# Side-chain recognition between a minibinder and exodeoxyribonuclease VIII

The target sequence, from exodeoxyribonuclease VIII of Salmonella enterica: MDTEKTKSLDTGTAFHCRVLEPEEFSKRFIIAPEFNRRTSAGKEEEKTFLEECARTGITVLTAEEGRKIEFMYQSVMALTECIAGEVDQ

The starting minibinder, of 94 residues: HNFSEFEMLFIILTIIALLVKKVPSLSSPEVEKYIKLANKYFNQLIKISKKMKKVGKYDKKLDKEFDKVAKKFEITVLKAAKVLMPIINKKLNQ

Computed backbone of the complex, before any changes:
Amino acid sequence: MDTEKTKSLDTGTAFHCRVLEPEEFSKRFIIAPEFNRRTSAGKEEEKTFLEECARTGITVLTAEEGRKIEFMYQSVMALTECIAGEVDQ
Amino acid sequence: HNFSEFEMLFIILTIIALLVKKVPSLSSPEVEKYIKLANKYFNQLIKISKKMKKVGKYDKKLDKEFDKVAKKFEITVLKAAKVLMPIINKKLNQ
Repeated sequence: MDTEKTKSLDTGTAFHCRVLEPEEFSKRFIIAPEFNRRTSAGKEEEKTFLEECARTGITVLTAEEGRKIEFMYQSVMALTECIAGEVDQ
Repeated sequence: HNFSEFEMLFIILTIIALLVKKVPSLSSPEVEKYIKLANKYFNQLIKISKKMKKVGKYDKKLDKEFDKVAKKFEITVLKAAKVLMPIINKKLNQ
């Protein structure tokens, strides 16, 4: 399986949904906290979190993916507002 | 942040879709056609990705199918941008 392709598509899908369908984004996606995998407690936290997400069917985004999506979101909103403001005048 | 070429296409498509939604004067039958077609290929990529995840291992046929649809998606998104950019530039110079 080419995980780079499926991960890249998941990121793009989440971002597109975040911008165009924000209520649906909240229902379909969750951004995971950063887990400390060097400790037994952190590994257990991650396992519990992922099991709950699998049970409910929600798509899990890593903390890094979440930061990337937020950066993309803020950039797109800023650019779009600028263009829309200039065109509508 | 580093974005894949694929992620950049989603940024472009999302900008186009949002602009056309917010600013009706930027909408045209040609732009709407390319947005709809891009969304069609996007949905096809989702379906292929689900099959790849279900198989759980490298599948050369699914990988080739993904790449073919991804190329059509790229071409379509860039066509939408090529139609919309002159319209934006013209309105900005009025």

The site is almost entirely helical. Binder helix 1 lies across target L9, G12, F15, V19 and L20 and also meets target K68, M72, V76, T80 and I83. Helices 2 and 3 reach the target's N-terminal region, including its K5, T6 and D10.

Each design is compared with the parent, the best sequence up to that point, and residues belong to the binder unless marked as the target's. All structures and outcomes here come from computation, not from measurement.

## 1. F6I/K53E

Predicted binding, given F6I/K53E, drops sharply. In helix 1, F6 rests against target S8 and L9, whereas the β-branched isoleucine only grazes the latter. In helix 2, E53 gives up the lysine's salt bridge to target D10. Either loss could account for the result.

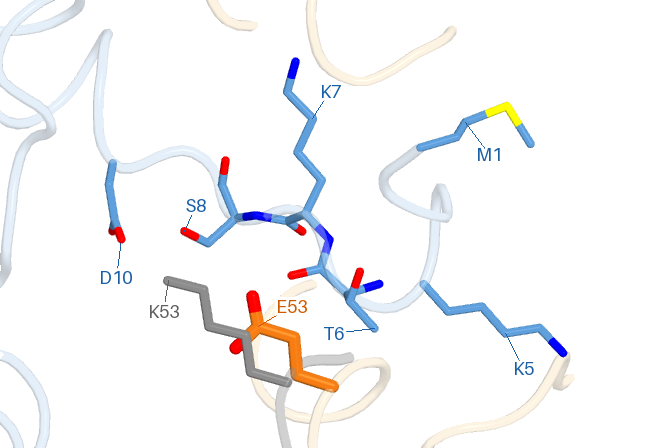
K53E, with the old side chain in gray, the new one in orange, and target residues including T6 and D10 in blue. Each close-up shows one of several predicted models, with close polar atoms joined by dashes; the description keeps to bonds found in a majority of the models.

## 2. K22R

K22R has no appreciable effect on predicted binding. K22, in helix 1, just brushes target T80, while arginine forms a salt bridge with target E81. An exposed ion pair competes with water, which may be why this one adds so little.

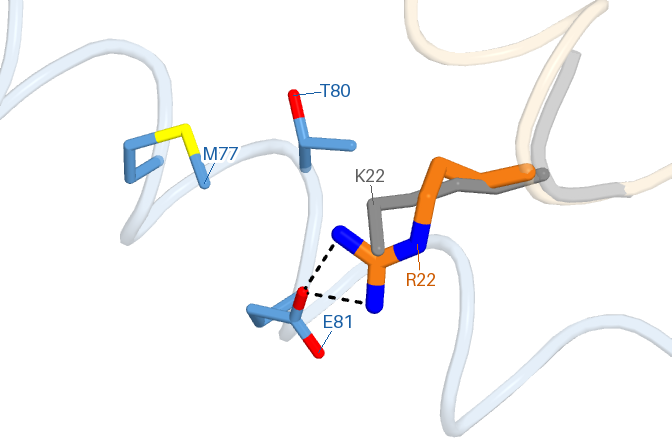
K22R beside target M77, T80 and E81.

## 3. K57G/N89K

The K57G/N89K change seems to do nothing in the model. Glycine at loop position 57 loses a backbone hydrogen bond to target M1, which therefore looks dispensable. Position 89, in helix 3, has no lasting contact with the target either way.

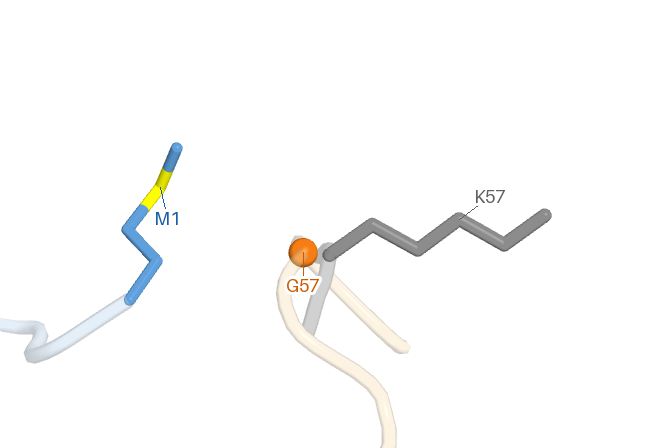
K57G with target M1.

## 4. T14W/S49K

With T14W/S49K, predicted binding goes down steeply. T14, in helix 1, touches target F15 and V19; tryptophan instead meets target G12, F15 and H16, while A17 and L18 both lose target L20. The bulky ring may prop the helix away. Yet position 49 in helix 2 also grows, from a serine skimming target T6 and L9 to a lysine that presses on them and pairs with target D10, so the crowding could arise there.

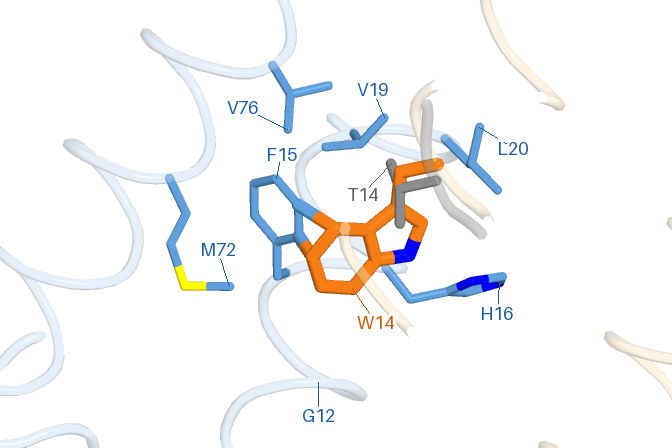
T14W among target G12, F15, H16, V19 and L20.

## 5. F10L

If F10L is tested, it is expected to come out level with the parent. Leucine keeps this helix 1 position against target G12 and trades target L9 for H16, while F6 slips off target S8. A nonpolar side chain without a ring apparently covers the glycine well enough.

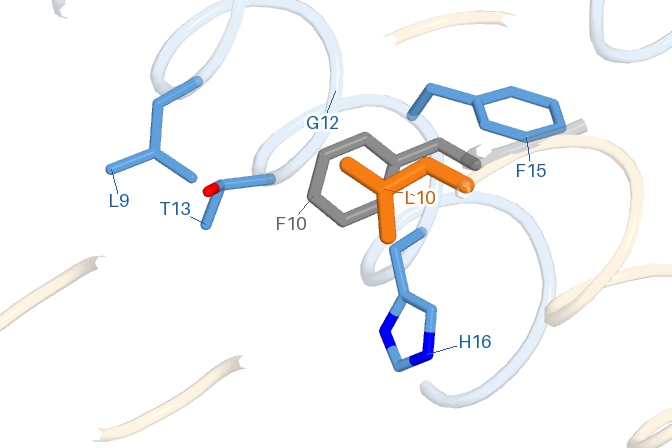
F10L facing target L9, G12 and H16.

## 6. F6L

All told, the F6L variant is predicted to bind more strongly. Leucine touches target S8 and L9, as phenylalanine does, but the surroundings shift: E7 gains target T11, F10 gains target T13 and H16, and F42 leaves target L9 and T13. Leucine may let helix 1 settle more closely while keeping the reach that isoleucine lacks in design 1. F6L is carried forward.

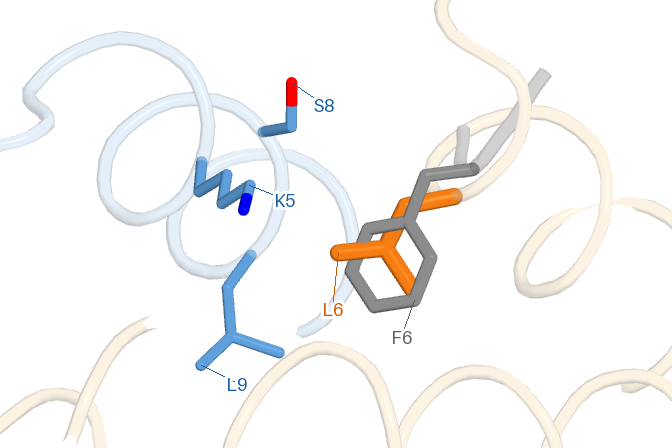
F6L next to target K5, S8 and L9.

## 7. T14M/L19T

Modelled binding, given T14M/L19T, stays level. Methionine keeps the threonine's contacts with target F15, H16 and V19 and extends to target L20 and V76. Elsewhere on helix 1, the shorter T19 retains target I83 but loses target T80, and L6 parts from target S8 and L9. Gains and losses may cancel.

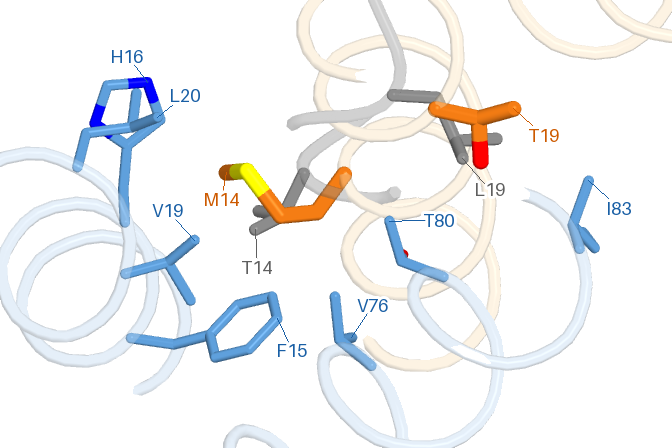
T14M/L19T with target F15, H16, V19, L20, V76, T80 and I83.

## 8. E7K

E7K weakens predicted binding. Near the start of helix 1, lysine still touches target S8 and T11, but cannot replace the glutamate's salt bridge to target K68. N2 and F3 also lose that lysine, and H1 leaves target F71. This suggests that a partner for target K68 helps seat the binder's N-terminal loop.

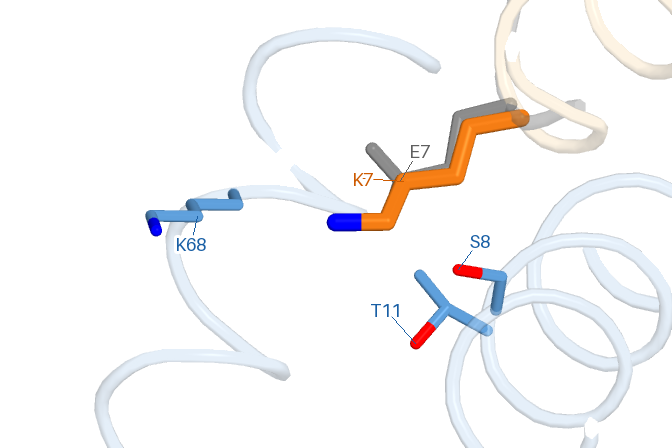
E7K near target S8, T11 and K68.

## 9. I15Y/F66D

The I15Y/F66D change seems to hurt predicted binding. In helix 1, tyrosine widens the isoleucine's contact with target V76 to include target L79 and T80. In helix 3, aspartate replaces packing against target K5 with a salt bridge. However, F10 and I46 lose target T13, and M52 loses target T6. Either the added bulk or the lost nonpolar surface may disturb the fit.

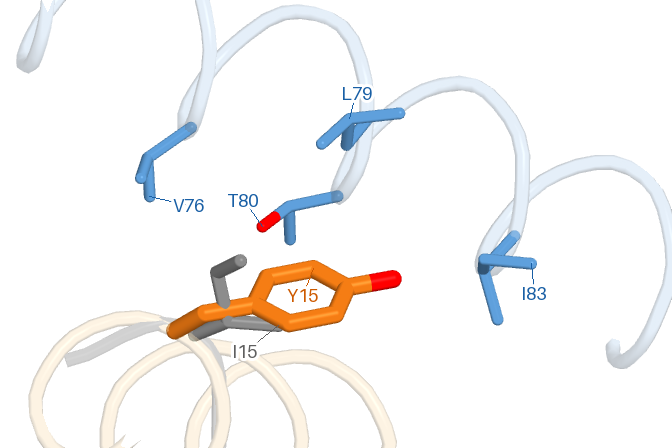
I15Y alongside target V76, L79, T80 and I83.

## 10. L19Q/S49N

If L19Q/S49N is introduced, computed binding goes down sharply. Q19 keeps the leucine's contacts with target T80 and I83 and hydrogen-bonds to the threonine. N49 bonds to target T6 and D10, where serine makes only glancing contact with the target. Meanwhile F3 loses target F71, and F10 loses target T13 and H16. The new bonds may not repay the cost of stripping water from the amides, though neither swap is tested alone.

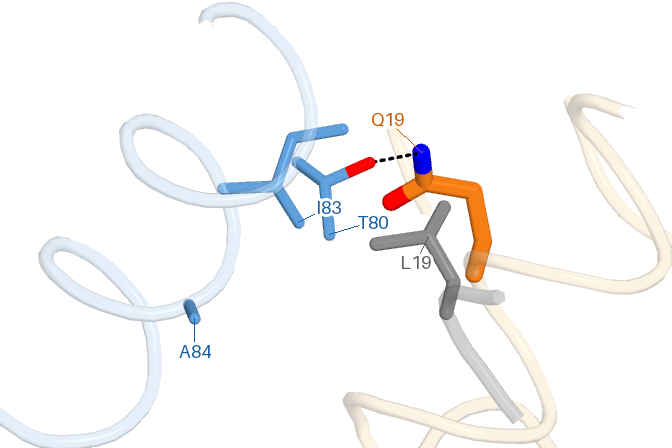
L19Q with target T80, I83 and A84.

## 11. E7M

E7M is predicted to come out far behind the parent. Methionine keeps target T11 and reaches target G12, F15 and M72, but abandons target S8 and the salt bridge to target K68. The N-terminal loop loses the same contacts as with E7K. Extra nonpolar contact appears a poor substitute for the polar link.

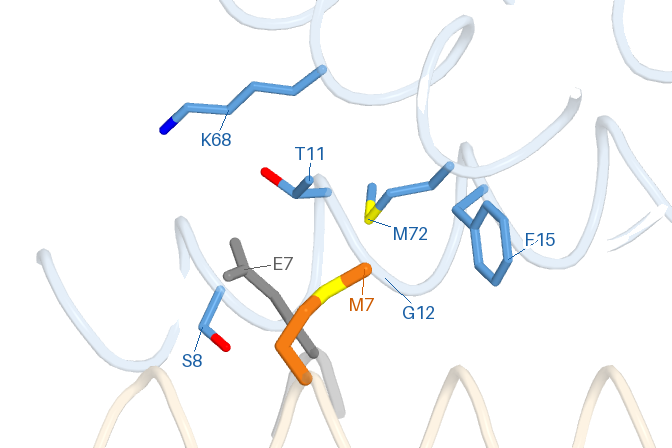
E7M amid target T11, G12, F15, K68 and M72.

## 12. F42E/L84F

Overall, the F42E/L84F variant binds more strongly in the model. In helix 2, F42 simply leans on target H16, whereas glutamate hydrogen-bonds to that imidazole and also touches target T13. K21 gains a hydrogen bond to the backbone of target L20, V23 meets target V87, and F66 meets target L9.

Position 84, in helix 3, has no persistent target contact before or after. E42 offers the more direct explanation, but F84 could act through the binder's fold. Both swaps join F6L in the parent.

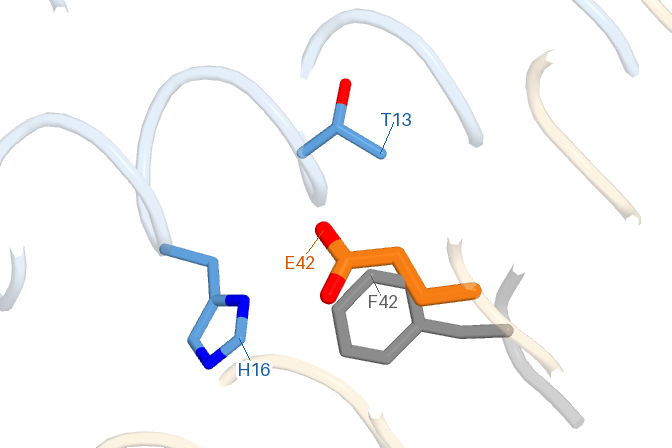
F42E opposite target T13 and H16.

## 13. E7Q/I11V

Given E7Q/I11V, predicted binding holds steady. Glutamine replaces the salt bridge to target K68 with a hydrogen bond. One turn along, position 11 shifts from target M72 to F15, and H1 and F3 lose target F71. Set beside lysine and methionine, glutamine suggests that accepting a hydrogen bond matters more at position 7 than carrying a negative charge.

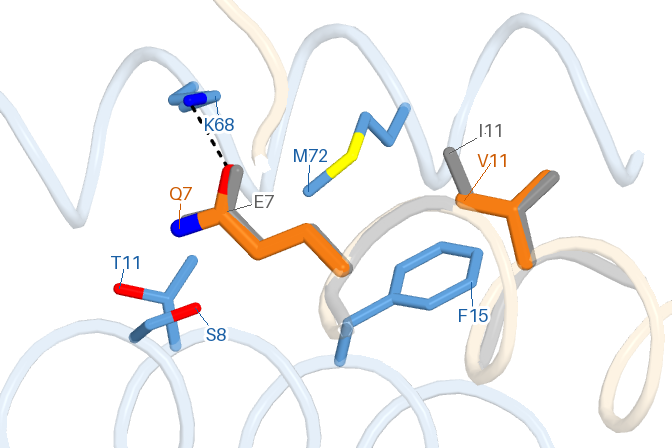
E7Q/I11V with target S8, T11, F15, K68 and M72.

## 14. L18P

L18P weakens binding in the prediction. Proline keeps target V19 and L20 but loses the leucine's contact with target T80, and the bond from K21 to target L20 disappears. With no backbone NH to donate, proline probably also distorts helix 1.

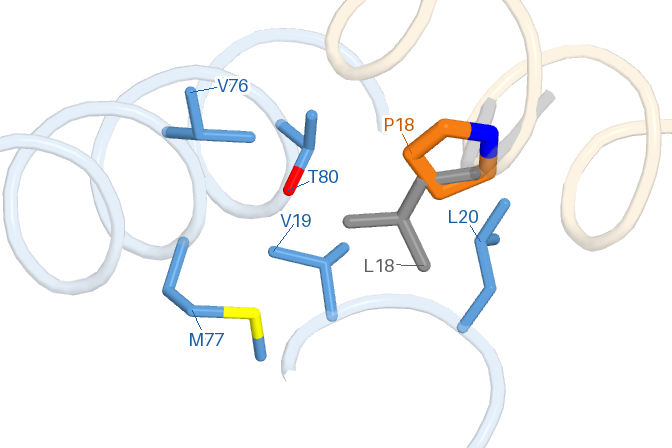
L18P near target V19, L20 and T80.

## 15. A17E/K47N

The A17E/K47N change seems to make no difference to computed binding. Like alanine, E17 in helix 1 touches target L20, and it adds a hydrogen bond to target H16. That gain may be offset as K21 loses target L20 and V23 loses target V87. Position 47, in helix 2, has no stable target contact with either residue.

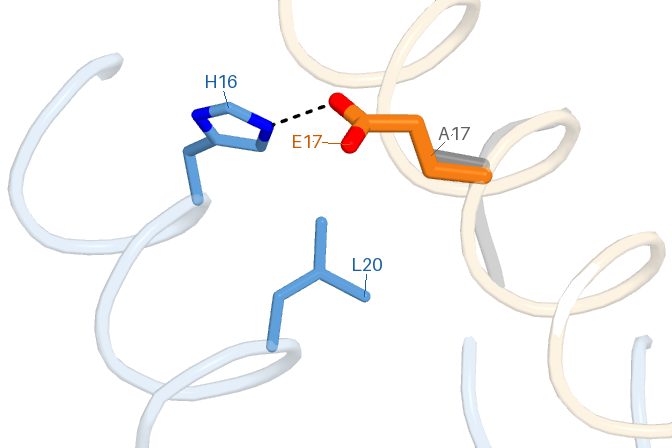
A17E beside target H16 and L20.

## 16. M52Y

If M52Y is made, predicted binding stays put. This helix 2 position trades contact with target T6 for packing and a backbone hydrogen bond at target M1, which D63 and F66 now also touch. As in design 3, holding the target's terminal residue appears to count for little.

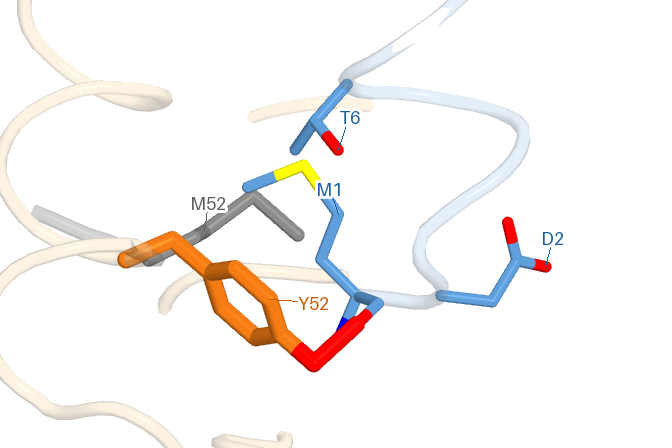
M52Y with target M1, D2 and T6.

## 17. K91E

K91E is expected to finish level with the parent. Lysine and glutamate both lie against target V87 from helix 3, probably through their aliphatic stems, which would make the sign of the charge unimportant.

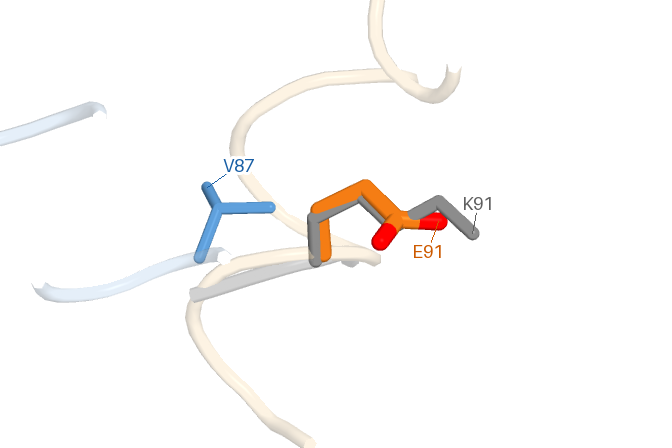
K91E next to target V87.

## 18. N2E/D67L

On balance, the N2E/D67L variant is predicted to bind no differently. Loop position 2 bonds to target K68 through its backbone, and glutamate preserves this. In helix 3, leucine exchanges the aspartate's salt bridge with target K5 for packing against it, apparently an even trade.

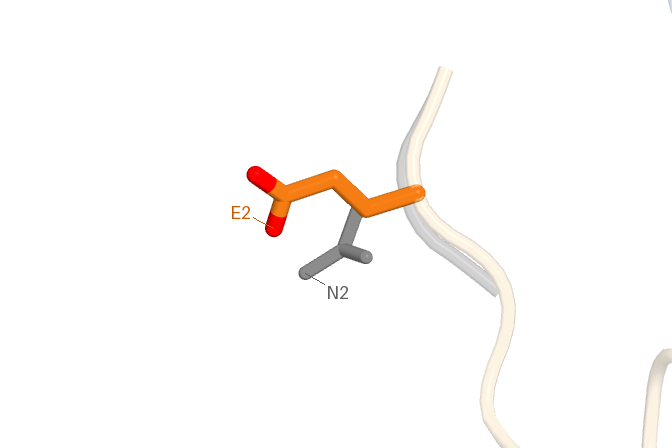
N2E, with no target residue near enough to be drawn.

## What the target asks of a binder

The best design overall is design 12, carrying F6L/F42E/L84F. Its interface is modelled with confidence, and its predicted binding is far stronger than that of the start.

Its sequence: HNFSELEMLFIILTIIALLVKKVPSLSSPEVEKYIKLANKYENQLIKISKKMKKVGKYDKKLDKEFDKVAKKFEITVLKAAKVFMPIINKKLNQ

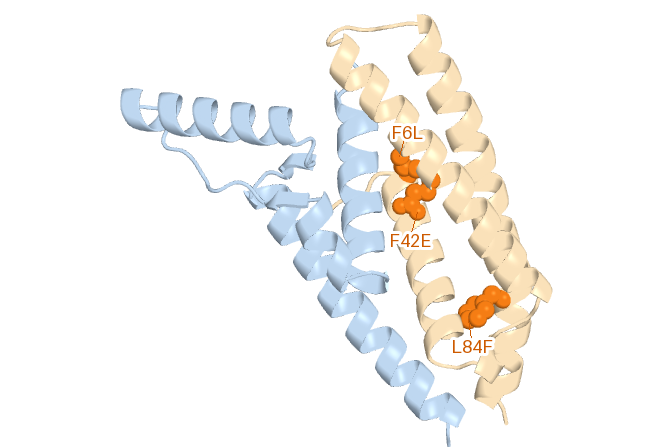
The whole final complex, with the target in pale blue, the binder in pale orange and side chains that differ from the start as orange spheres.

The predictions favor a largely nonpolar face on helix 1, with positions 6, 10, 11, 14, 15, 18 and 19 covering the target's helices. Leucine is preferred at 6, and either leucine or phenylalanine serves at 10. Position 7 does best with a hydrogen-bond acceptor for target K68, such as glutamate or glutamine. On helix 2, glutamate at 42 facing target H16 is favored, at least together with F84. Positions 22, 52, 57, 67 and 91 tolerate the swaps tried.

The predictions argue against lysine or methionine at 7 and proline at 18. Paired swaps also cast suspicion, less certainly, on isoleucine at 6, large aromatics at 14 or 15, glutamine at 19, larger replacements for serine at 49, and acids at 53 or 66. A new salt bridge or hydrogen bond is not enough in itself: the favored designs keep helix 1 well seated and target K68 paired.